Q: Which surface of the target does the antibody cover?

A: The target is a DUF3168 domain-containing protein from Alphaproteobacteria. The antibody Fv covers several of its strands, the neighboring loops and part of the N-terminal helix. All structures and binding effects here are computed, not measured.

Q: Here is the target: MQIVTQILQLAGPRAEFLRHSERPWSSATFAGARHTVALTFQGNEAIEAGEQFIEALADHEFVIPGHLVADAALRGSDHVNGAPPRLSVEIEILLLDDI

And here is the starting Fv: VH: EVQLVESGGGLVQPGGSLRLSCAASGFTDDFYYDNWVRQAPGKGLEWVGEIASKIESGTTHYAESVKGRFTISRDDSKNSLYLQMNSLKTEDTAVYYCARKGLTSEVPYEEDLTLDPWGQGTTVTVSS VL: DIVMTQTPLSLSVTPGQPASISCKSSQSFESNPINSFVNWVLQKPGQSPQRLIYEVSNRFSGVPDRFSGSGSGTDFTLKISRVEAEDVGVYYCMQLLTPITFGQGTKLEIK

In silico complex, binder last:
């Protein structure tokens, strides 16, 4: 899926992909899906990359032919201290079909 | 469906080298991590290392017990995974499996990370 | 590394009786927003590991419904409601974050 590929490219090579789901979404005018993507970043360098990913997400313009990215936002995050430490994030993307 | 087949196992002396192969066939997703897992005779499963798919950068990770001696590589044109084993020790004696960590769609609209499929295994014996 | 600890390491069961295997992790997987990535496999005698359970409690296609997984946080359980002869083998729990780590295995035998 092109949106997942662009998410992973933005997150960088230190991200570990965990899960993707989608729910059909529609309104009177538009149809599409809400995508949920979960990623994890293990280790100090990876966590720094994850924090940069979270910051970049709000301002990033996704370009997916035939679709409109209406929203892309952090749904939640969790930081677990340990050896190695871990940052886990879940993001939600509203992807509309272009008629 | 993806199938994995290991080959290249054999008898080798301590200090020697051996290269294992894992051939993948069937439909391949863009997002996966190929793993080597070994099992010494009469023992449990032990993770050896992992390589991400080309879309995920090809980054490798290794268990401490093999770091510096083993190298994982991939040839995407042949859909093949390799384990180069150098400076082999008797404790490296095991059945070596390749296994794919990737997305599965057991339920519509959901993809979850799983470790499936597994190959049949190839035996490495390190002995004088 | 996240340590996965299985108990018991060996189990001898009369056919038709239930079995239960415990797996404990050294780190919690019950964190918002991430669900647990605990999987279970069965290694039958002379075979490679085969899939049973993903994401704590979801059965792979083709796995009999007598197998069930449960748990959260650090405590996970695999149950077999009625053990059959074909269930003989070694059961491993595992967690899928890199580096992947396995429990020690639980050998299931028929009395």
């Amino acid at each position: 899926m092109q949106i997942v590929t662009q998410i992973l490219q933005l997150a960088g090579p230190r991200a570990e992909f965990l899960r993707h789901s989608e729910r059909p979404w529609s309104s009177a005018t538009f149809a599409g899906a809400r995508h949920t993507v979960a990623l994890t970043f293990q280790g100090n360098e990876a966590i720094e990359a994850g924090e940069q990913f979270i910051e970049a997400l709000a301002d990033h313009e996704f370009v997916i032919p035939g679709h409109l990215v209406a929203d892309a936002a952090l749904r939640g995050s969790d930081h677990v201290n340990g050896a190695p430490p871990r940052l886990s994030v879940e993001i939600e993307i509203l992807l509309l079909d272009d008629i | 469906e993806v199938q994995l087949v290991e080959s290249g196992g054999g008898l080798v002396q301590p200090g020697g080298s051996l290269r294992l192969s894992c051939a993948a066939s069937g439909f391949t997703d863009d997002f996966y991590y190929d793993n080597w897992v070994r099992q010494a005779p009469g023992k449990g499963l032990e993770w050896v290392g992992e390589i991400a798919s080309k879309i995920e950068s090809g980054t490798t990770h290794y268990a401490e017990s093999v770091k510096g001696r083993f190298t994982i590589s991939r040839d995407d044109s042949k859909n093949s995974l390799y384990l180069q084993m150098n400076s082999l020790k008797t404790e490296d004696t095991a059945v070596y499996y390749c296994a794919r960590k990737g997305l599965t769609s057991e339920v519509p609209y959901e993809e979850d990370l799983t470790l499936d499929p597994w190959g049949q295994g190839t035996t490495v014996t390190v002995s004088s | 590394d996240i340590v996965m600890t299985q108990t018991p390491l060996s189990l001898s069961v009369t056919p038709g009786q239930p079995a239960s295997i415990s797996c404990k992790s050294s780190q919690s997987f019950e964190s918002n927003p991430i669900n647990s990535f605990v999987n279970w496999v069965l290694q039958k005698p002379g075979q490679s590991p085969q899939r049973l359970i993903y994401e704590v409690s979801n059965r792979f296609s083709g796995v009999p419904d007598r197998f069930s997984g449960s748990g959260s946080g650090t405590d996970f359980t695999l149950k077999i409601s009625r053990v059959e002869a074909e269930d003989v083998g070694v059961y491993y729990c595992m967690q899928l974050l890199t580096p992947i780590t396995f429990g020690q295995g639980t050998k299931l035998e028929i009395k």

Numbering is sequential along each chain, and antibody residues are marked heavy or light. What does light L97→F do?

A: Light L97, in CDR-L3, rests against target R86. The change is predicted to be strongly deleterious. No reliable binding pose emerges, perhaps because the rigid ring cannot fit where leucine does.

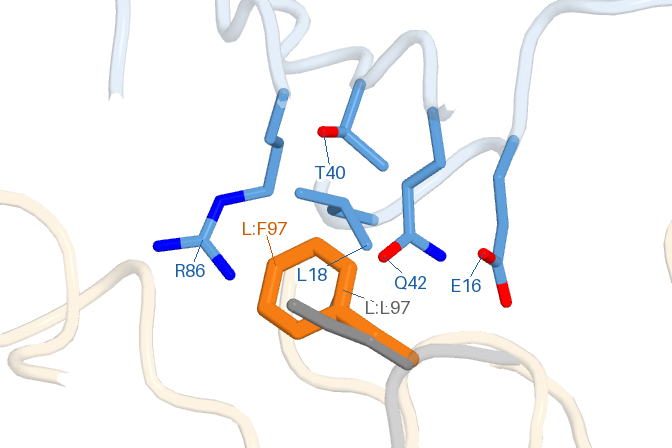
Light L97→F is overlaid on the earlier pose, with the old side chain gray, the new one orange, and target E16, L18, T40, Q42 and R86 blue. The close-ups each come from a single predicted structure, whose polar contacts are dashed; the text follows the consensus of the predictions, so the two can differ.

Q: And heavy Y109→A?

A: Heavy Y109, in CDR-H3, lies against target E22, and their backbones share a hydrogen bond. The calculation strongly disfavors alanine. This mutant cannot be placed with confidence, so its contacts offer no explanation.

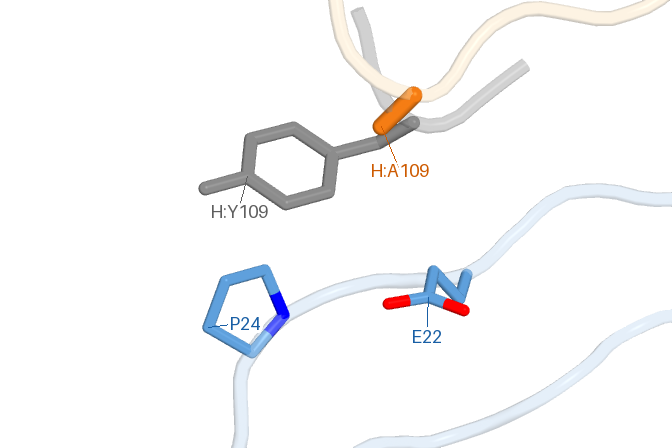
Heavy Y109→A is overlaid on the earlier pose beside target E22 and P24.

Q: What about heavy E111→Y?

A: Heavy E111, also in CDR-H3, hydrogen-bonds to target H20 through both backbone and side chain. The modelled interface improves, and this mutant becomes the running best. Tyrosine keeps the backbone bond, packs against target H20 and E22, and hydrogen-bonds to the latter. A ring probably covers this strand better, and removing a negative charge near target E22 may help.

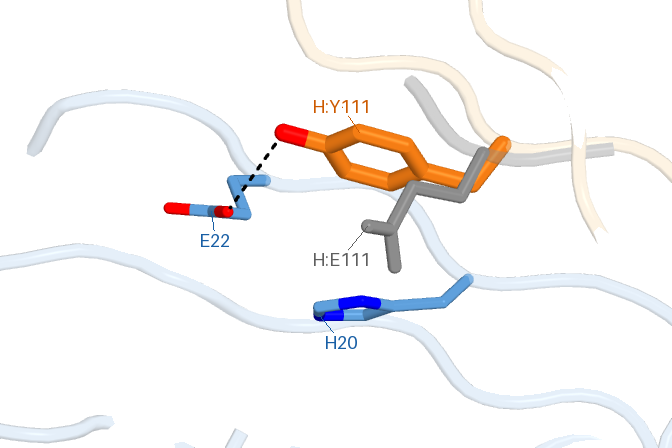
Heavy E111→Y is shown with target H20 and E22.

Q: On that background, how does heavy Y109→G fare?

A: Heavy Y109 still has its packing and backbone bond with target E22. Glycine is predicted to be beneficial and is carried forward. The backbone bond survives, and heavy L113 gains contact with target F17, while heavy S57 loses target P13 and light I34 loses target L18. Given the alanine result, small size alone is an unlikely reason. Glycine may allow a backbone shape that suits the loop, though the two mutants also differ at heavy position 111.

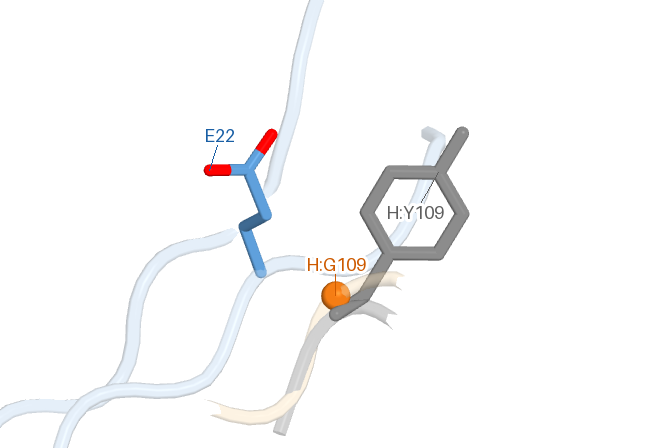
Heavy Y109→G is shown beside target E22.

Q: What happens with heavy K101→E?

A: Heavy K101, in CDR-H3, forms a salt bridge with target E16. The modelled interface deteriorates sharply, leaving no dependable pose. Reversing the charge probably turns attraction into repulsion, especially with heavy E50 already near target E16.

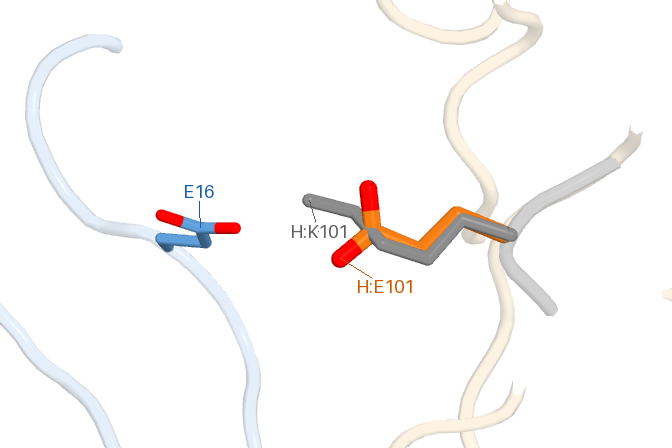
Heavy K101→E is overlaid on the earlier pose near target E16.

Q: And heavy L113→W?

A: Heavy L113, in CDR-H3, contacts target F17 and L18 and pairs with the latter's backbone. Tryptophan is strongly disfavored by the calculation. The complex has no well-defined arrangement, which suggests that the ring is too bulky for this spot.

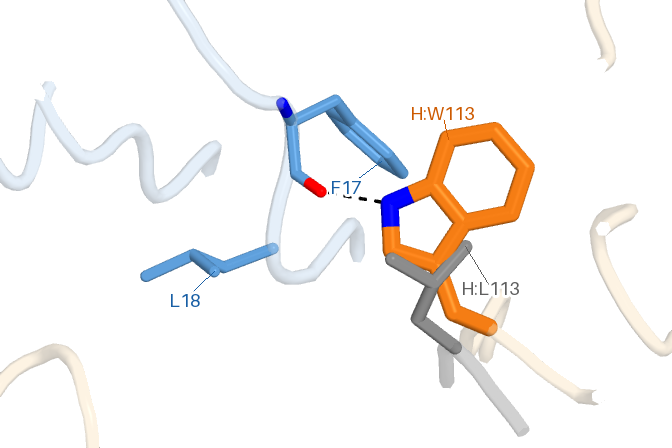
Heavy L113→W is shown with target F17 and L18.

Q: What does heavy F31→D do?

A: Heavy F31, in CDR-H1, sits against target M1 and the helix residues V4, T5 and L8. Aspartate is predicted to be highly deleterious, and the binding pose becomes uncertain. A short, charged side chain is presumably a poor cover for this largely nonpolar patch.

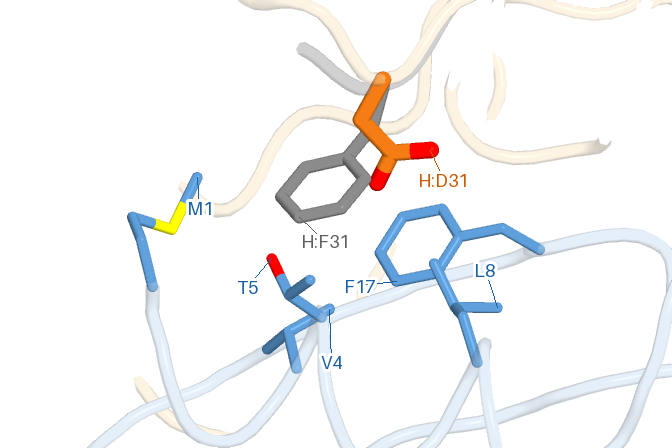
Heavy F31→D is overlaid on the earlier pose with target M1, V4, T5, L8 and F17.

Q: How about heavy I55→V?

A: Heavy I55, in CDR-H2, only grazes target T5. The change is predicted to be neutral, so the running best keeps isoleucine. Valine packs against target T5, while heavy E56, heavy S57 and light P33 pick up target L8, P13 and S88, respectively. These contacts bring no net gain, and either branched side chain seems adequate.

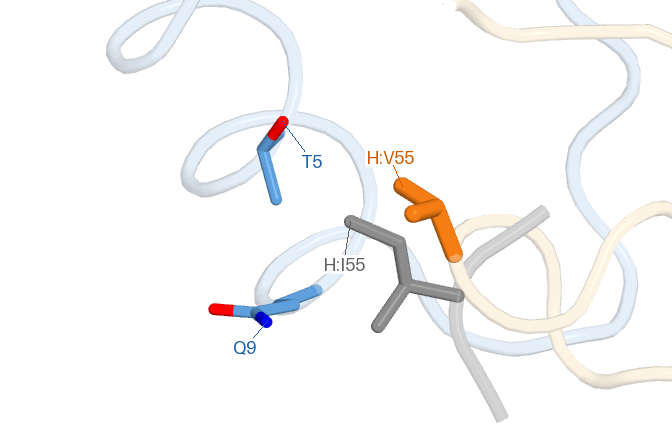
Heavy I55→V is shown near target T5 and Q9.

Q: And light L96→D?

A: Light L96, in CDR-L3, makes marginal contact with target E16. The calculation disfavors this mutant. Aspartate's contact is just as marginal, so the cost may come from placing another acid near target E16 or from disturbing the antibody's own packing.

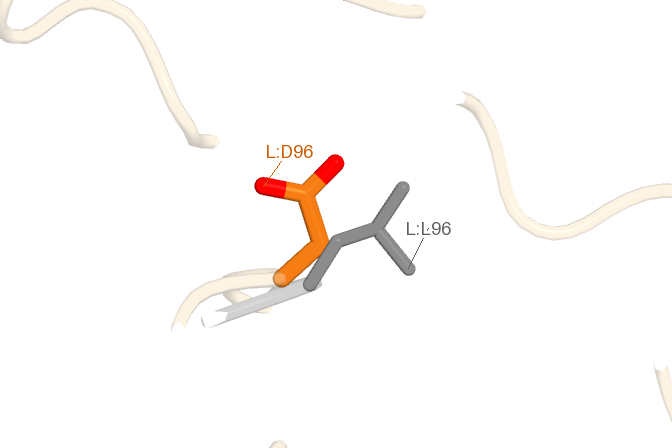
Light L96→D is shown with no target residue close enough to be drawn.

Q: What comes of heavy Y111→H?

A: Heavy Y111 pairs with the backbone of target H20 and lies against target H20 and E22. The modelled interface is about as good as before, and tyrosine stays. Histidine retains the bond and packing with target H20 but not the contact with target E22. Heavy S57 gains target P13, and heavy L113 loses target F17. A smaller aromatic ring apparently suffices.

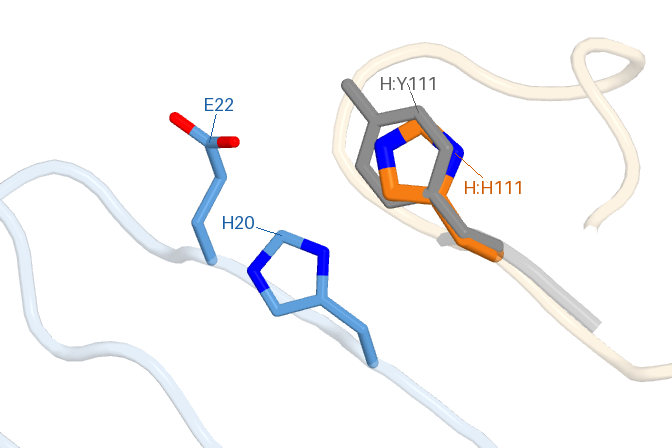
Heavy Y111→H is shown with target H20 and E22.

Q: What about light F29→L?

A: Light F29, in CDR-L1, has no consistent contact with the target. Leucine is favored by the calculation and joins the running best. It only brushes target R86, but light S31 switches its hydrogen bond from target D78 to S88, and the backbone of light N32 bonds to target D78. Heavy E56 also meets target L8. The benefit is probably indirect, through a resettling of CDR-L1.

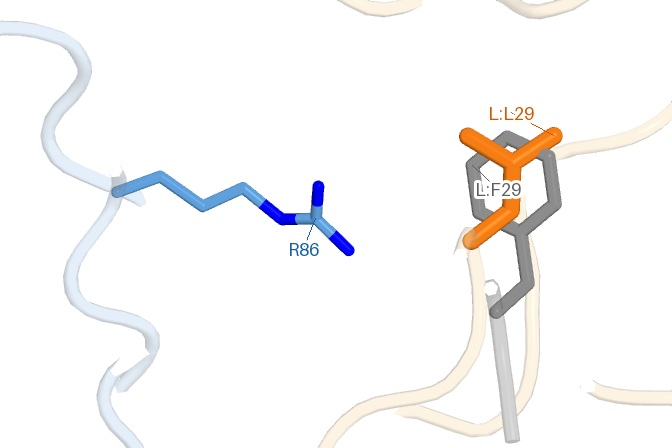
Light F29→L is shown near target R86.

Q: And heavy Y111→L?

A: In the running best, heavy Y111 has its backbone bond and packing with target H20. Leucine is predicted to be strongly deleterious, although it keeps both. Elsewhere, heavy L103, light D1 and light P33 gain contacts with target M1, A83 and A38, respectively, and heavy E50 is no longer close to target E16. Heavy E56 loses target L8, and light N32 loses its bond to target D78. These shifts do not clearly explain so large a drop, but a flat ring may suit target H20 better than a branched chain.

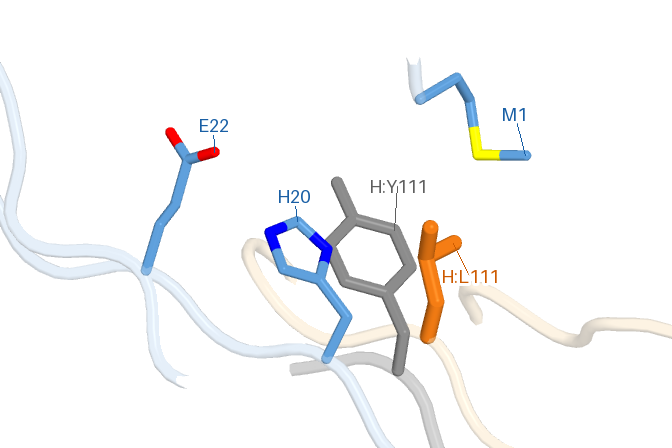
Heavy Y111→L is shown with target M1, H20 and E22.

Q: How does heavy L113→G fare?

A: Heavy L113 still lies against target F17 and L18, bonded to the latter's backbone. With glycine the modelled interface deteriorates greatly, and no trustworthy pose remains. Removing the side chain probably sacrifices nonpolar packing and loosens the paired backbone.

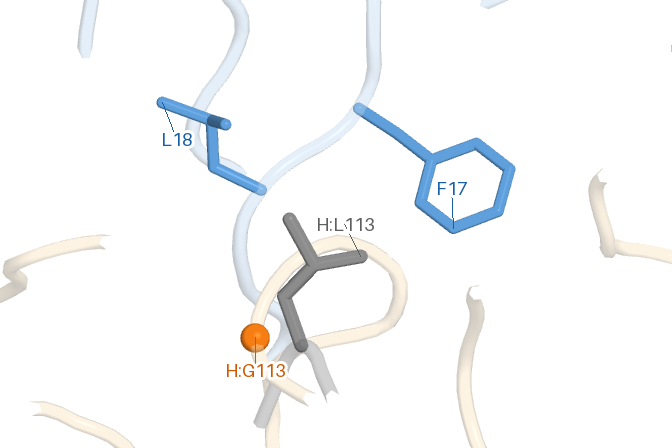
Heavy L113→G is overlaid on the earlier pose beside target F17 and L18.

Q: What does light S28→D do?

A: Light S28, in CDR-L1, hydrogen-bonds to target R86 through its backbone. The calculation has no real preference, so serine is retained. Aspartate makes the same bond and adds no salt bridge, which probably explains the tolerance.

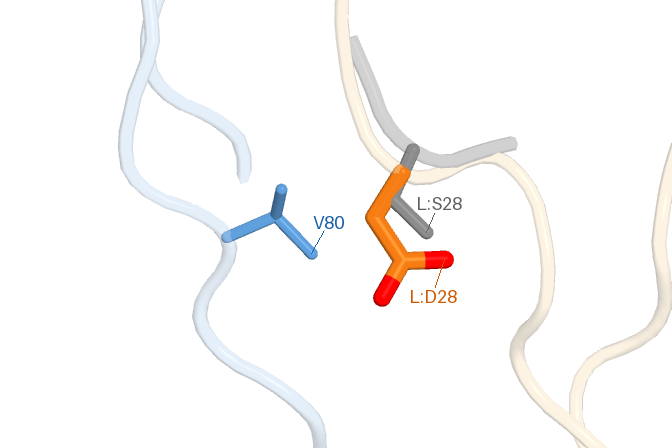
Light S28→D is shown near target V80.

Q: And heavy E56→L?

A: Heavy E56, in CDR-H2, leans on target L8. This change is predicted to be beneficial and is kept. Leucine reaches both target L8 and F17, while heavy S57 gains target P13 and light L97 gains target L18. A nonpolar side chain likely suits this patch between helix and strand better than a carboxylate.

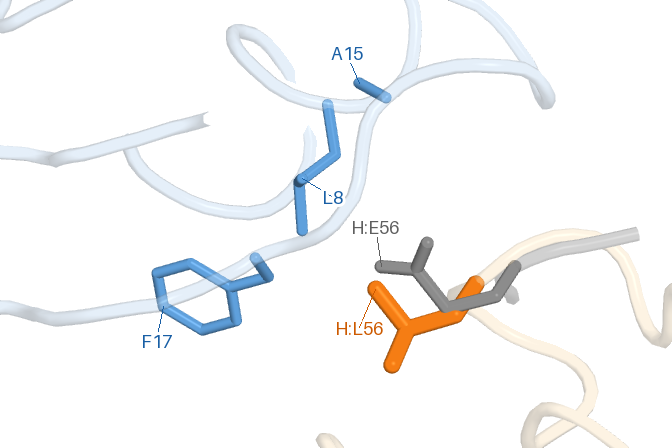
Heavy E56→L is shown with target L8, A15 and F17.

Q: Which design ranks highest overall?

A: The one combining heavy E56→L, heavy Y109→G, heavy E111→Y and light F29→L. The calculation favors it over the start by a wide margin, and its interface is confidently predicted.

Its sequence is: VH: EVQLVESGGGLVQPGGSLRLSCAASGFTDDFYYDNWVRQAPGKGLEWVGEIASKILSGTTHYAESVKGRFTISRDDSKNSLYLQMNSLKTEDTAVYYCARKGLTSEVPGEYDLTLDPWGQGTTVTVSS VL: DIVMTQTPLSLSVTPGQPASISCKSSQSLESNPINSFVNWVLQKPGQSPQRLIYEVSNRFSGVPDRFSGSGSGTDFTLKISRVEAEDVGVYYCMQLLTPITFGQGTKLEIK

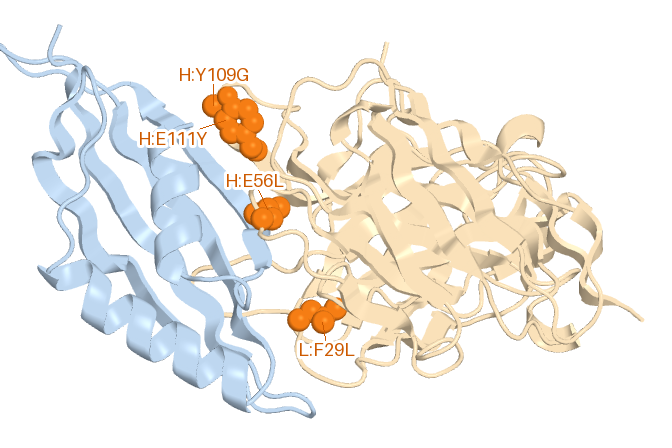
The whole final complex is shown with the target pale blue, the antibody pale orange, and the side chains that differ from the start as orange spheres.

Q: What does this target want from a binder?

A: The predictions favor a CDR-H3 that pairs with the target's strand, with the backbones of heavy 109, 111 and 113 bonding to target E22, H20 and L18. Among the residues compared, they prefer glycine at heavy 109, an aromatic ring at heavy 111 and leucine at heavy 113. They also favor nonpolar side chains at heavy 31 and 56 against target L8 and F17, and a positive charge at heavy 101 facing target E16. Leucine is preferred at light 97, against the target's strands, and at light 29 and 96, despite little direct contact. Heavy 55 tolerates valine and light 28 tolerates aspartate.

The predictions argue against acids at heavy 31, heavy 101 and light 96, and against bulky rings at light 97 and heavy 113. They also disfavor alanine at heavy 109, leucine at heavy 111 and removal of the side chain at heavy 113.